The target is CotE, an outer spore coat protein from an unclassified member of the Bacillota. The sequence used here may cover just one domain.

Target sequence: MFKEIVTKAVIGKGKKTFRNTYELFTTDKISTVLGCWVINHTMSGVSENGKVKITGSFDVNIWYSYDDNTKTNVDARKISYTELVNVRLNNDQVLTNNSEILVTSLKNPTVVDVKSSNNKIIYEIEKTLGIEIIGDTKVRVQIMDNNFEDFDIIEDVPTNEEINNIVDHEIKEDYLM

The site consists mostly of strands, with adjoining loops. The binder is an antibody Fv.

Starting design: VH: EVQLVESGGGLIQPGGSLRLSCAASGLTIGNNSISWVRQAPGKGLEWVSVISFNGITFYADSVKGRFTISRDNSKNTLYLQMNSLRAEDTAVYYCARQIGYLDSWGQGTLVTVSS VL: DIQMTQSPSSLSASVGDRVTITCQASQDIDDELNWYQQKPGKAPKLLIYDADNLQTGVPSRFSGSGSGTDFTFTISSLQPEDIATYYCQQGDDERYTFGQGTRLEIK

The two are predicted to dock like this:
Amino acid sequence: MFKEIVTKAVIGKGKKTFRNTYELFTTDKISTVLGCWVINHTMSGVSENGKVKITGSFDVNIWYSYDDNTKTNVDARKISYTELVNVRLNNDQVLTNNSEILVTSLKNPTVVDVKSSNNKIIYEIEKTLGIEIIGDTKVRVQIMDNNFEDFDIIEDVPTNEEINNIVDHEIKEDYLM
Amino acid sequence: EVQLVESGGGLIQPGGSLRLSCAASGLTIGNNSISWVRQAPGKGLEWVSVISFNGITFYADSVKGRFTISRDNSKNTLYLQMNSLRAEDTAVYYCARQIGYLDSWGQGTLVTVSS
Amino acid sequence: DIQMTQSPSSLSASVGDRVTITCQASQDIDDELNWYQQKPGKAPKLLIYDADNLQTGVPSRFSGSGSGTDFTFTISSLQPEDIATYYCQQGDDERYTFGQGTRLEIK
């Protein structure tokens, strides 16, 4: 009494934290790092060669002083990234070119460490991405045996047709691989 | 997962020129400071040059004026143009990611300068 | 340039021994001192960064300490696979410099 239906479903779900360190050089000797912040994070994912390829970008702003703390400057820079990840799929499902990849920023990129020395600033950015893989899959559902006589229109029309043929529950071999 | 692969080494006469390449995968050259470090046969490590992700370059005094570091972000490749080569430039040349330390290294390419 | 002096130049020890290598900077470099291992015919490998931080995947028998001008690298119990040359390197300014190296051999 089970029937297979084809539906879009989450066939894989994972998350990963990334930490990356960057070294910035300045023309002037740095006195103090005054502030760091990250904005405008965008990301997307595609399947590629059996893996998930995530591309994205964010804007990093580093505010610093120089000339014995008498002058300031801001280094504003877009960082583009590519991350390649494996996401475990449910059961015997496989990643195909038709699989849809949804990427969510679970933790936005943030500067988690910064230090400066002479003409350089070293900073670390942490982000956590969530990945969901959506694909076509066959789901076995149990069909409840109820006629659809939940309507009680009293008419002089002929009555109901029983719900379409449930006996066709396992003959179909449509599935996605 | 980060891979750096050097190429372009070989035998060259003194006064000649050679261009080394460092192809990267698993990191974006344009987002990173990448350096060249060399090692003469039987000798220690010598830092040579760096290009920062914001395009600022520095050189060791021993190569300044003769070597030029550059990159091509569309090919994700770092270069070292070596001119006016001398016997003391004979070394294995490594590229490495520089972030206050050198955390990812290539396997190196040998440059031999000999008459 | 900041000069880095390693001691000793070479060292021979038995499996299980505690091994210590020192590195001295010509000026205060705070904690900007890194340690590398280079096995024969291979590229250098980062072991310790910023004086005392162990790089991911490096065995816990390796450790580092120090600040300012004097730094120490320690292998708590020497293993046969630790035969290598070890380098310190300062990252305090834009022009990195290395110590001359310490060649470690098993007796």

Numbering is sequential along each chain. Binder residues are marked heavy or light, and all others belong to the target. At the start, the heavy chain covers T21 to T26, R77 and S80, while the light chain meets K115, S117, N118 and K120. Both reach E23 and F25.

All structures and binding changes here are computed rather than measured. Each candidate is made from, and compared with, the best design so far, called the parent.

## Candidate 1: light D92E

Light D92E is predicted to have no real effect on binding. In CDR-L3, the aspartate hydrogen bonds to target S117 through its side chain, and to S117 and N118 through its backbone. Glutamate, one carbon longer, keeps both S117 bonds but drops the one to N118. The extra reach seems to offer nothing, and the parent stays.

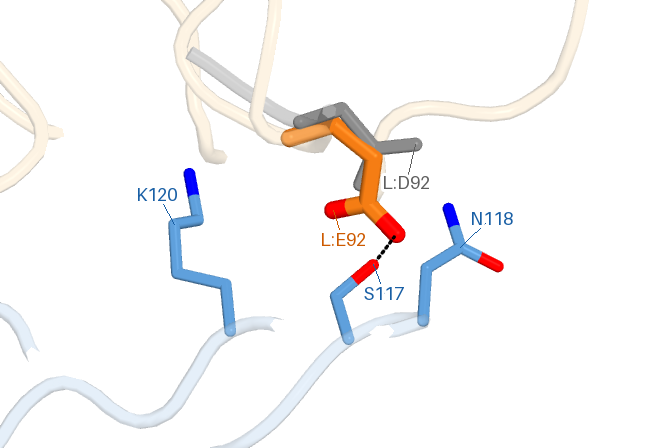
Light D92E, with the old side chain gray, the new one orange, and target S117, N118 and K120 blue. Throughout, dashed lines are the polar contacts of just the one model drawn; the text counts only contacts that most of the models share.

## Candidate 2: heavy N54F

Versus the parent, heavy N54F is predicted to be the weaker binder. This CDR-H2 asparagine rests against target L24 and hydrogen bonds to the F25 backbone. Phenylalanine cannot make that side-chain bond, which may explain the loss, although its own placement is uncertain. The asparagine stays.

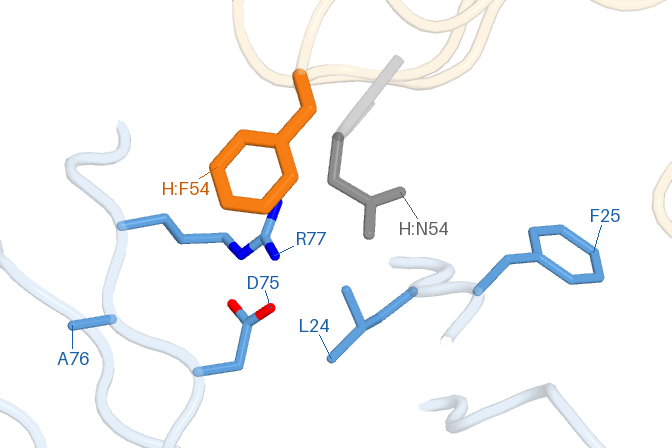
Heavy N54F beside target L24, F25, D75 and R77.

## Candidate 3: heavy S33F + heavy F58Y

For heavy S33F + heavy F58Y, the expectation is a large loss in affinity. In the parent, the CDR-H1 serine hydrogen bonds to the backbone of target E23, and the CDR-H2 phenylalanine lies against F25. Neither new residue can be placed reliably. A ring may be too bulky where serine approaches the backbone, but this pair alone cannot assign blame. Neither replacement is kept.

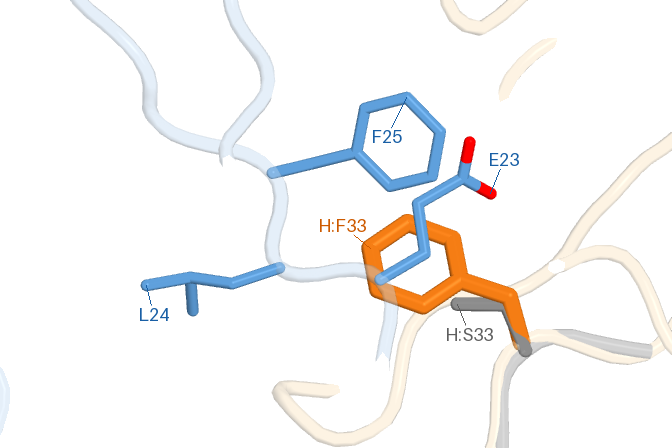
Heavy S33F, overlaid on the parent's pose, with target E23, L24 and F25.

## Candidate 4: heavy I99F + light D93Y

Heavy I99F + light D93Y weakens predicted binding. The CDR-H3 isoleucine touches target T21, while the CDR-L3 aspartate uses its backbone to hydrogen bond to K120. With no dependable geometry for the two aromatic replacements, the contacts cannot show which is responsible. The parent is unchanged.

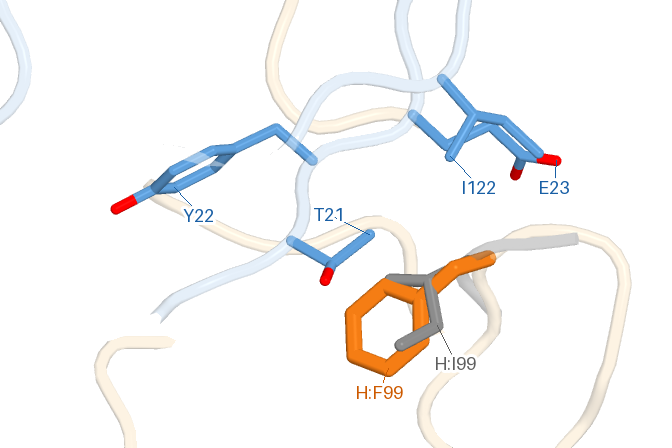
Heavy I99F near target T21, Y22, E23 and I122.

## Candidate 5: light D92Y

Compared with the parent, light D92Y is modelled as the stronger binder. Tyrosine keeps the backbone hydrogen bond to target S117 and packs against that residue, giving up aspartate's side-chain bond to S117 and backbone bond to N118. Since glutamate made little difference, this position seems to gain more from a broad packing surface than from an acidic group. Light Y92 is carried forward.

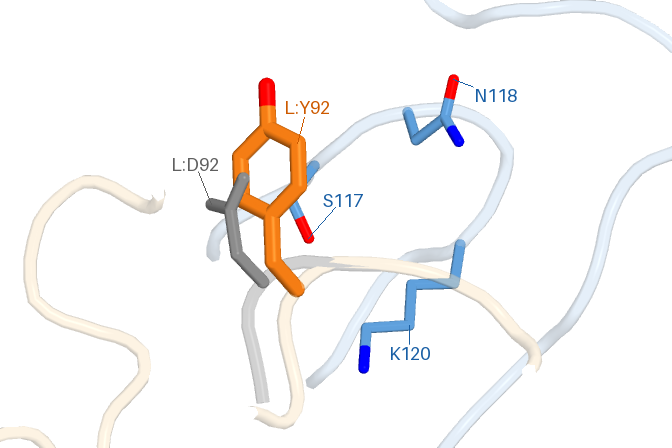
Light D92Y with target S117, N118 and K120.

## Candidate 6: heavy F53Q

The prediction for heavy F53Q is a gain in affinity. In CDR-H2, phenylalanine lies against target E23, L24 and R77. Glutamine packs against Y22 and R77, hydrogen bonds to Y123, and bonds to R77 through its backbone. Nearby, heavy N31 gains contact with Y22, heavy S33 adds a hydrogen bond to E23, and heavy V50 settles against F25.

A flexible amide can both pack and hydrogen bond, which plausibly suits this partly polar patch better than a rigid ring. This candidate becomes the parent.

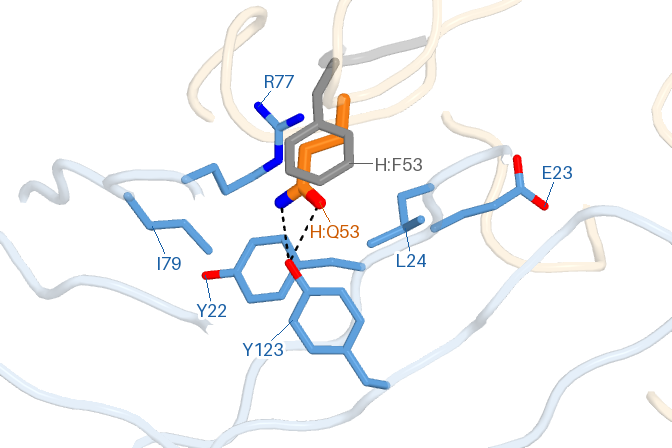
Heavy F53Q among target Y22, E23, L24, R77 and Y123.

## Candidate 7: heavy G100Y

Heavy G100Y sharply weakens computed binding. The CDR-H3 glycine makes a backbone hydrogen bond to target E23. Tyrosine preserves it, hydrogen bonds to K115, and packs against K115 and I122. Elsewhere, however, heavy V50 loses contact with F25, light Y92 its packing against S117, and light D93 its packing against N118.

The added bulk may displace neighboring loops, so new local contacts need not mean a better interface. Glycine is retained.

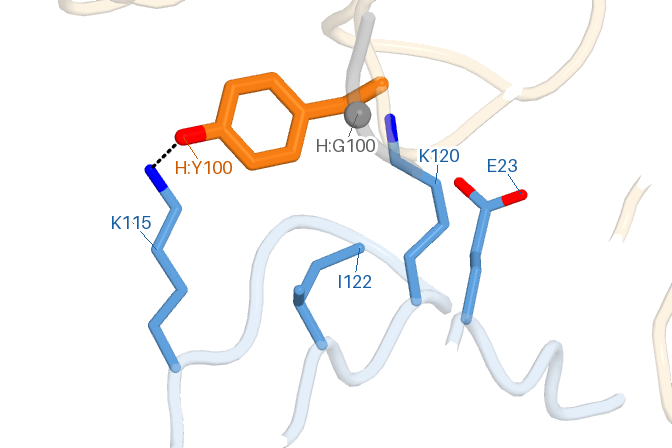
Heavy G100Y with target E23, K115, K120 and I122.

## Candidate 8: heavy S33K

Against the parent, heavy S33K is expected to be a far weaker binder. The serine now packs against target E23 and hydrogen bonds to both its backbone and side chain. Lysine might seem a natural partner for glutamate, yet it has no reliable modelled position. Taken with the earlier pair containing phenylalanine here, this suggests that room matters more than complementary charge. Serine stays.

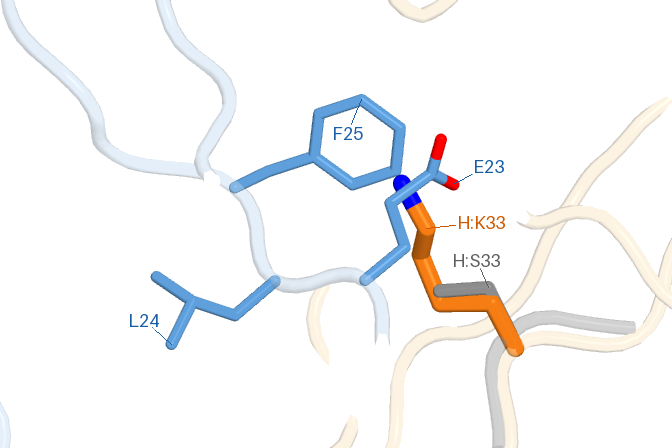
Heavy S33K, overlaid on the parent's pose, with target E23, L24 and F25.

## Candidate 9: heavy F58Y

For heavy F58Y alone, the prediction is no real difference in affinity. Either ring lies against target F25. Heavy I56 gains contact with T26, while heavy Q53 loses Y22 and light D93 loses N118. The hydroxyl appears tolerated, pointing to heavy S33F as the likely problem in candidate 3, although that had a different parent. The replacement is not adopted.

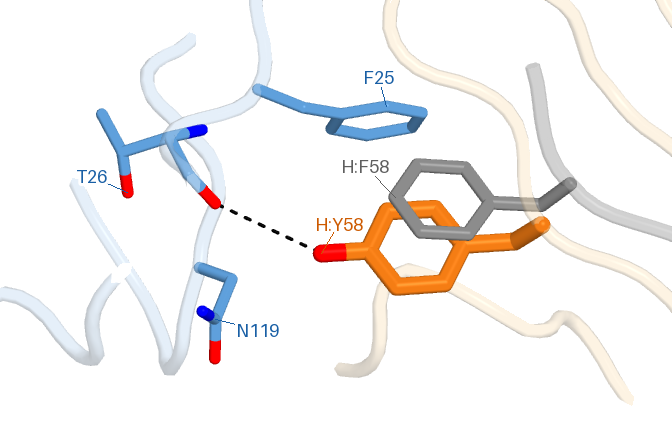
Heavy F58Y near target F25, T26 and N119.

## Candidate 10: heavy S52L

Heavy S52L leaves predicted binding about the same. Both residues touch target F25 from CDR-H2. New hydrogen bonds join heavy Q53 to R77, heavy R97 to the T21 backbone, and the light Y92 backbone to N118. Meanwhile, heavy S33 loses its packing against E23 and its bond to that residue's backbone, and heavy V50 loses F25. Gains and losses may cancel, and the parent stands.

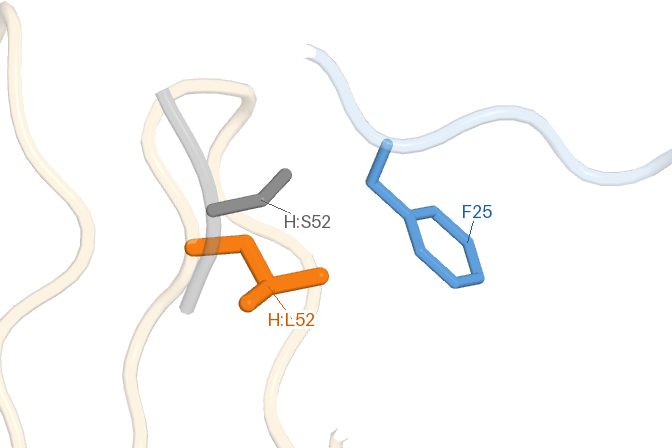
Heavy S52L beside target F25.

## Candidate 11: heavy I34M + heavy Q98S

Relative to the parent, heavy I34M + heavy Q98S is predicted to bind more strongly. Heavy position 34, in CDR-H1, has no stable target contact before or after. In CDR-H3, glutamine's hydrogen bond to target E23 gives way to a serine that only grazes it.

The added contacts lie in CDR-H2: heavy S52 hydrogen bonds to the F25 backbone, heavy N54 bonds to D75, and heavy I56 touches T27. Heavy Q53 and heavy I99 lose contact with Y22, and light E32 loses a hydrogen bond to S117. The loops may be settling differently, but neither replacement can be credited alone. Both are carried forward.

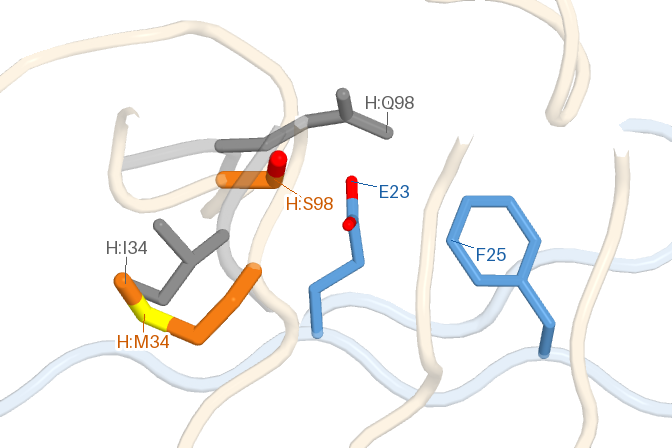
Heavy I34M + heavy Q98S with target E23 and F25.

## Candidate 12: heavy S52R

The expected result of heavy S52R is a large drop in affinity. Serine now both touches target F25 and hydrogen bonds to its backbone, whereas arginine's placement is unresolved. Leucine was tolerated in the previous parent, so the trouble may be arginine's length and charge, or loss of the newly formed bond. The parent remains.

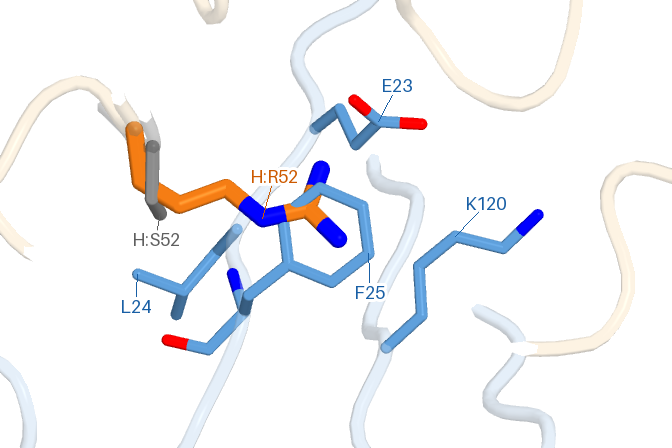
Heavy S52R, overlaid on the parent's pose, with target E23, L24, F25 and K120.

## Candidate 13: heavy I99P

Heavy I99P greatly weakens modelled binding. Proline keeps isoleucine's contact with target T21 and adds Y22. Heavy Q53 and heavy R97 gain bonds to the target backbone, and heavy I56 trades T27 for F25. However, heavy S52 loses its bond to the F25 backbone, and light E32 its salt bridge to K120. Proline restricts backbone shape and may distort CDR-H3, though the contacts alone do not explain so large a loss. Isoleucine is kept.

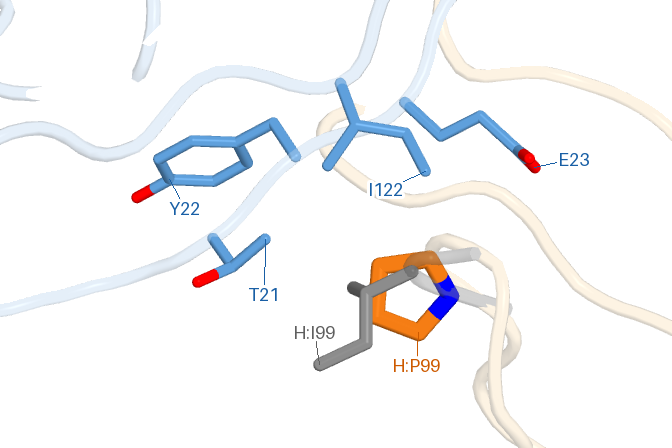
Heavy I99P near target T21, Y22, E23 and I122.

## Candidate 14: heavy T28L + heavy V50A

Versus the parent, heavy T28L + heavy V50A is computed to be the weaker binder. In CDR-H1, leucine packs against target S80, which threonine only brushes. In CDR-H2, alanine loses valine's contact with F25. The three CDR-H2 contacts gained in candidate 11 also disappear, while light E32 regains its bond to S117. Reduced support around F25 is a plausible cause, but the replacements are not tested separately. Neither is kept.

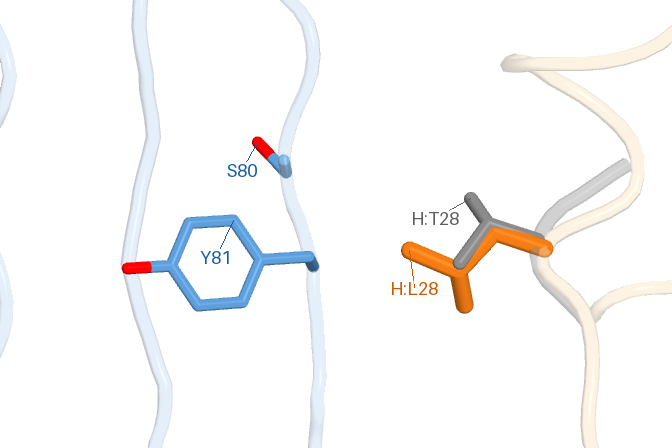
Heavy T28L beside target S80 and Y81.

## The final design

The best design is candidate 11, carrying light D92Y + heavy F53Q + heavy I34M + heavy Q98S. It is predicted to bind far better than the starting design, and its interface is modelled with confidence.

Final sequence: VH: EVQLVESGGGLIQPGGSLRLSCAASGLTIGNNSMSWVRQAPGKGLEWVSVISQNGITFYADSVKGRFTISRDNSKNTLYLQMNSLRAEDTAVYYCARSIGYLDSWGQGTLVTVSS VL: DIQMTQSPSSLSASVGDRVTITCQASQDIDDELNWYQQKPGKAPKLLIYDADNLQTGVPSRFSGSGSGTDFTFTISSLQPEDIATYYCQQGYDERYTFGQGTRLEIK

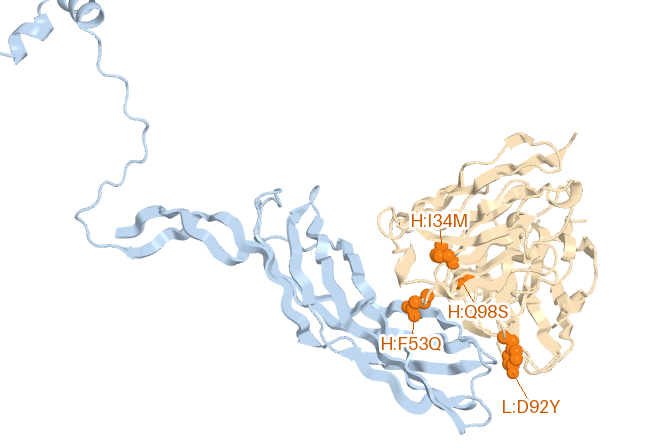
The final complex, with the target pale blue, the binder pale orange, and side chains that differ from the start as orange spheres.

The predictions favor a binder that offers hydrogen bonds to target E23, through heavy S33, the heavy G100 backbone and light Y96, and surrounds F25 with nonpolar surface, including heavy V50 and an aromatic ring at heavy 58. Small polar residues at heavy 52 and 54 bond to the F25 backbone, although leucine is tolerated at heavy 52 in an earlier parent. Acidic light E32 and light D50 pair with K115, the former also with K120.

The clearest predicted preferences are glutamine at heavy 53, beside R77 and Y123, and tyrosine at light 92, against S117 and N118. Heavy M34 and heavy S98 are supported only as a pair. The predictions argue against bulky residues at heavy 33 and 100, arginine at heavy 52, phenylalanine at heavy 54 and proline at heavy 99, even where a replacement adds contacts of its own.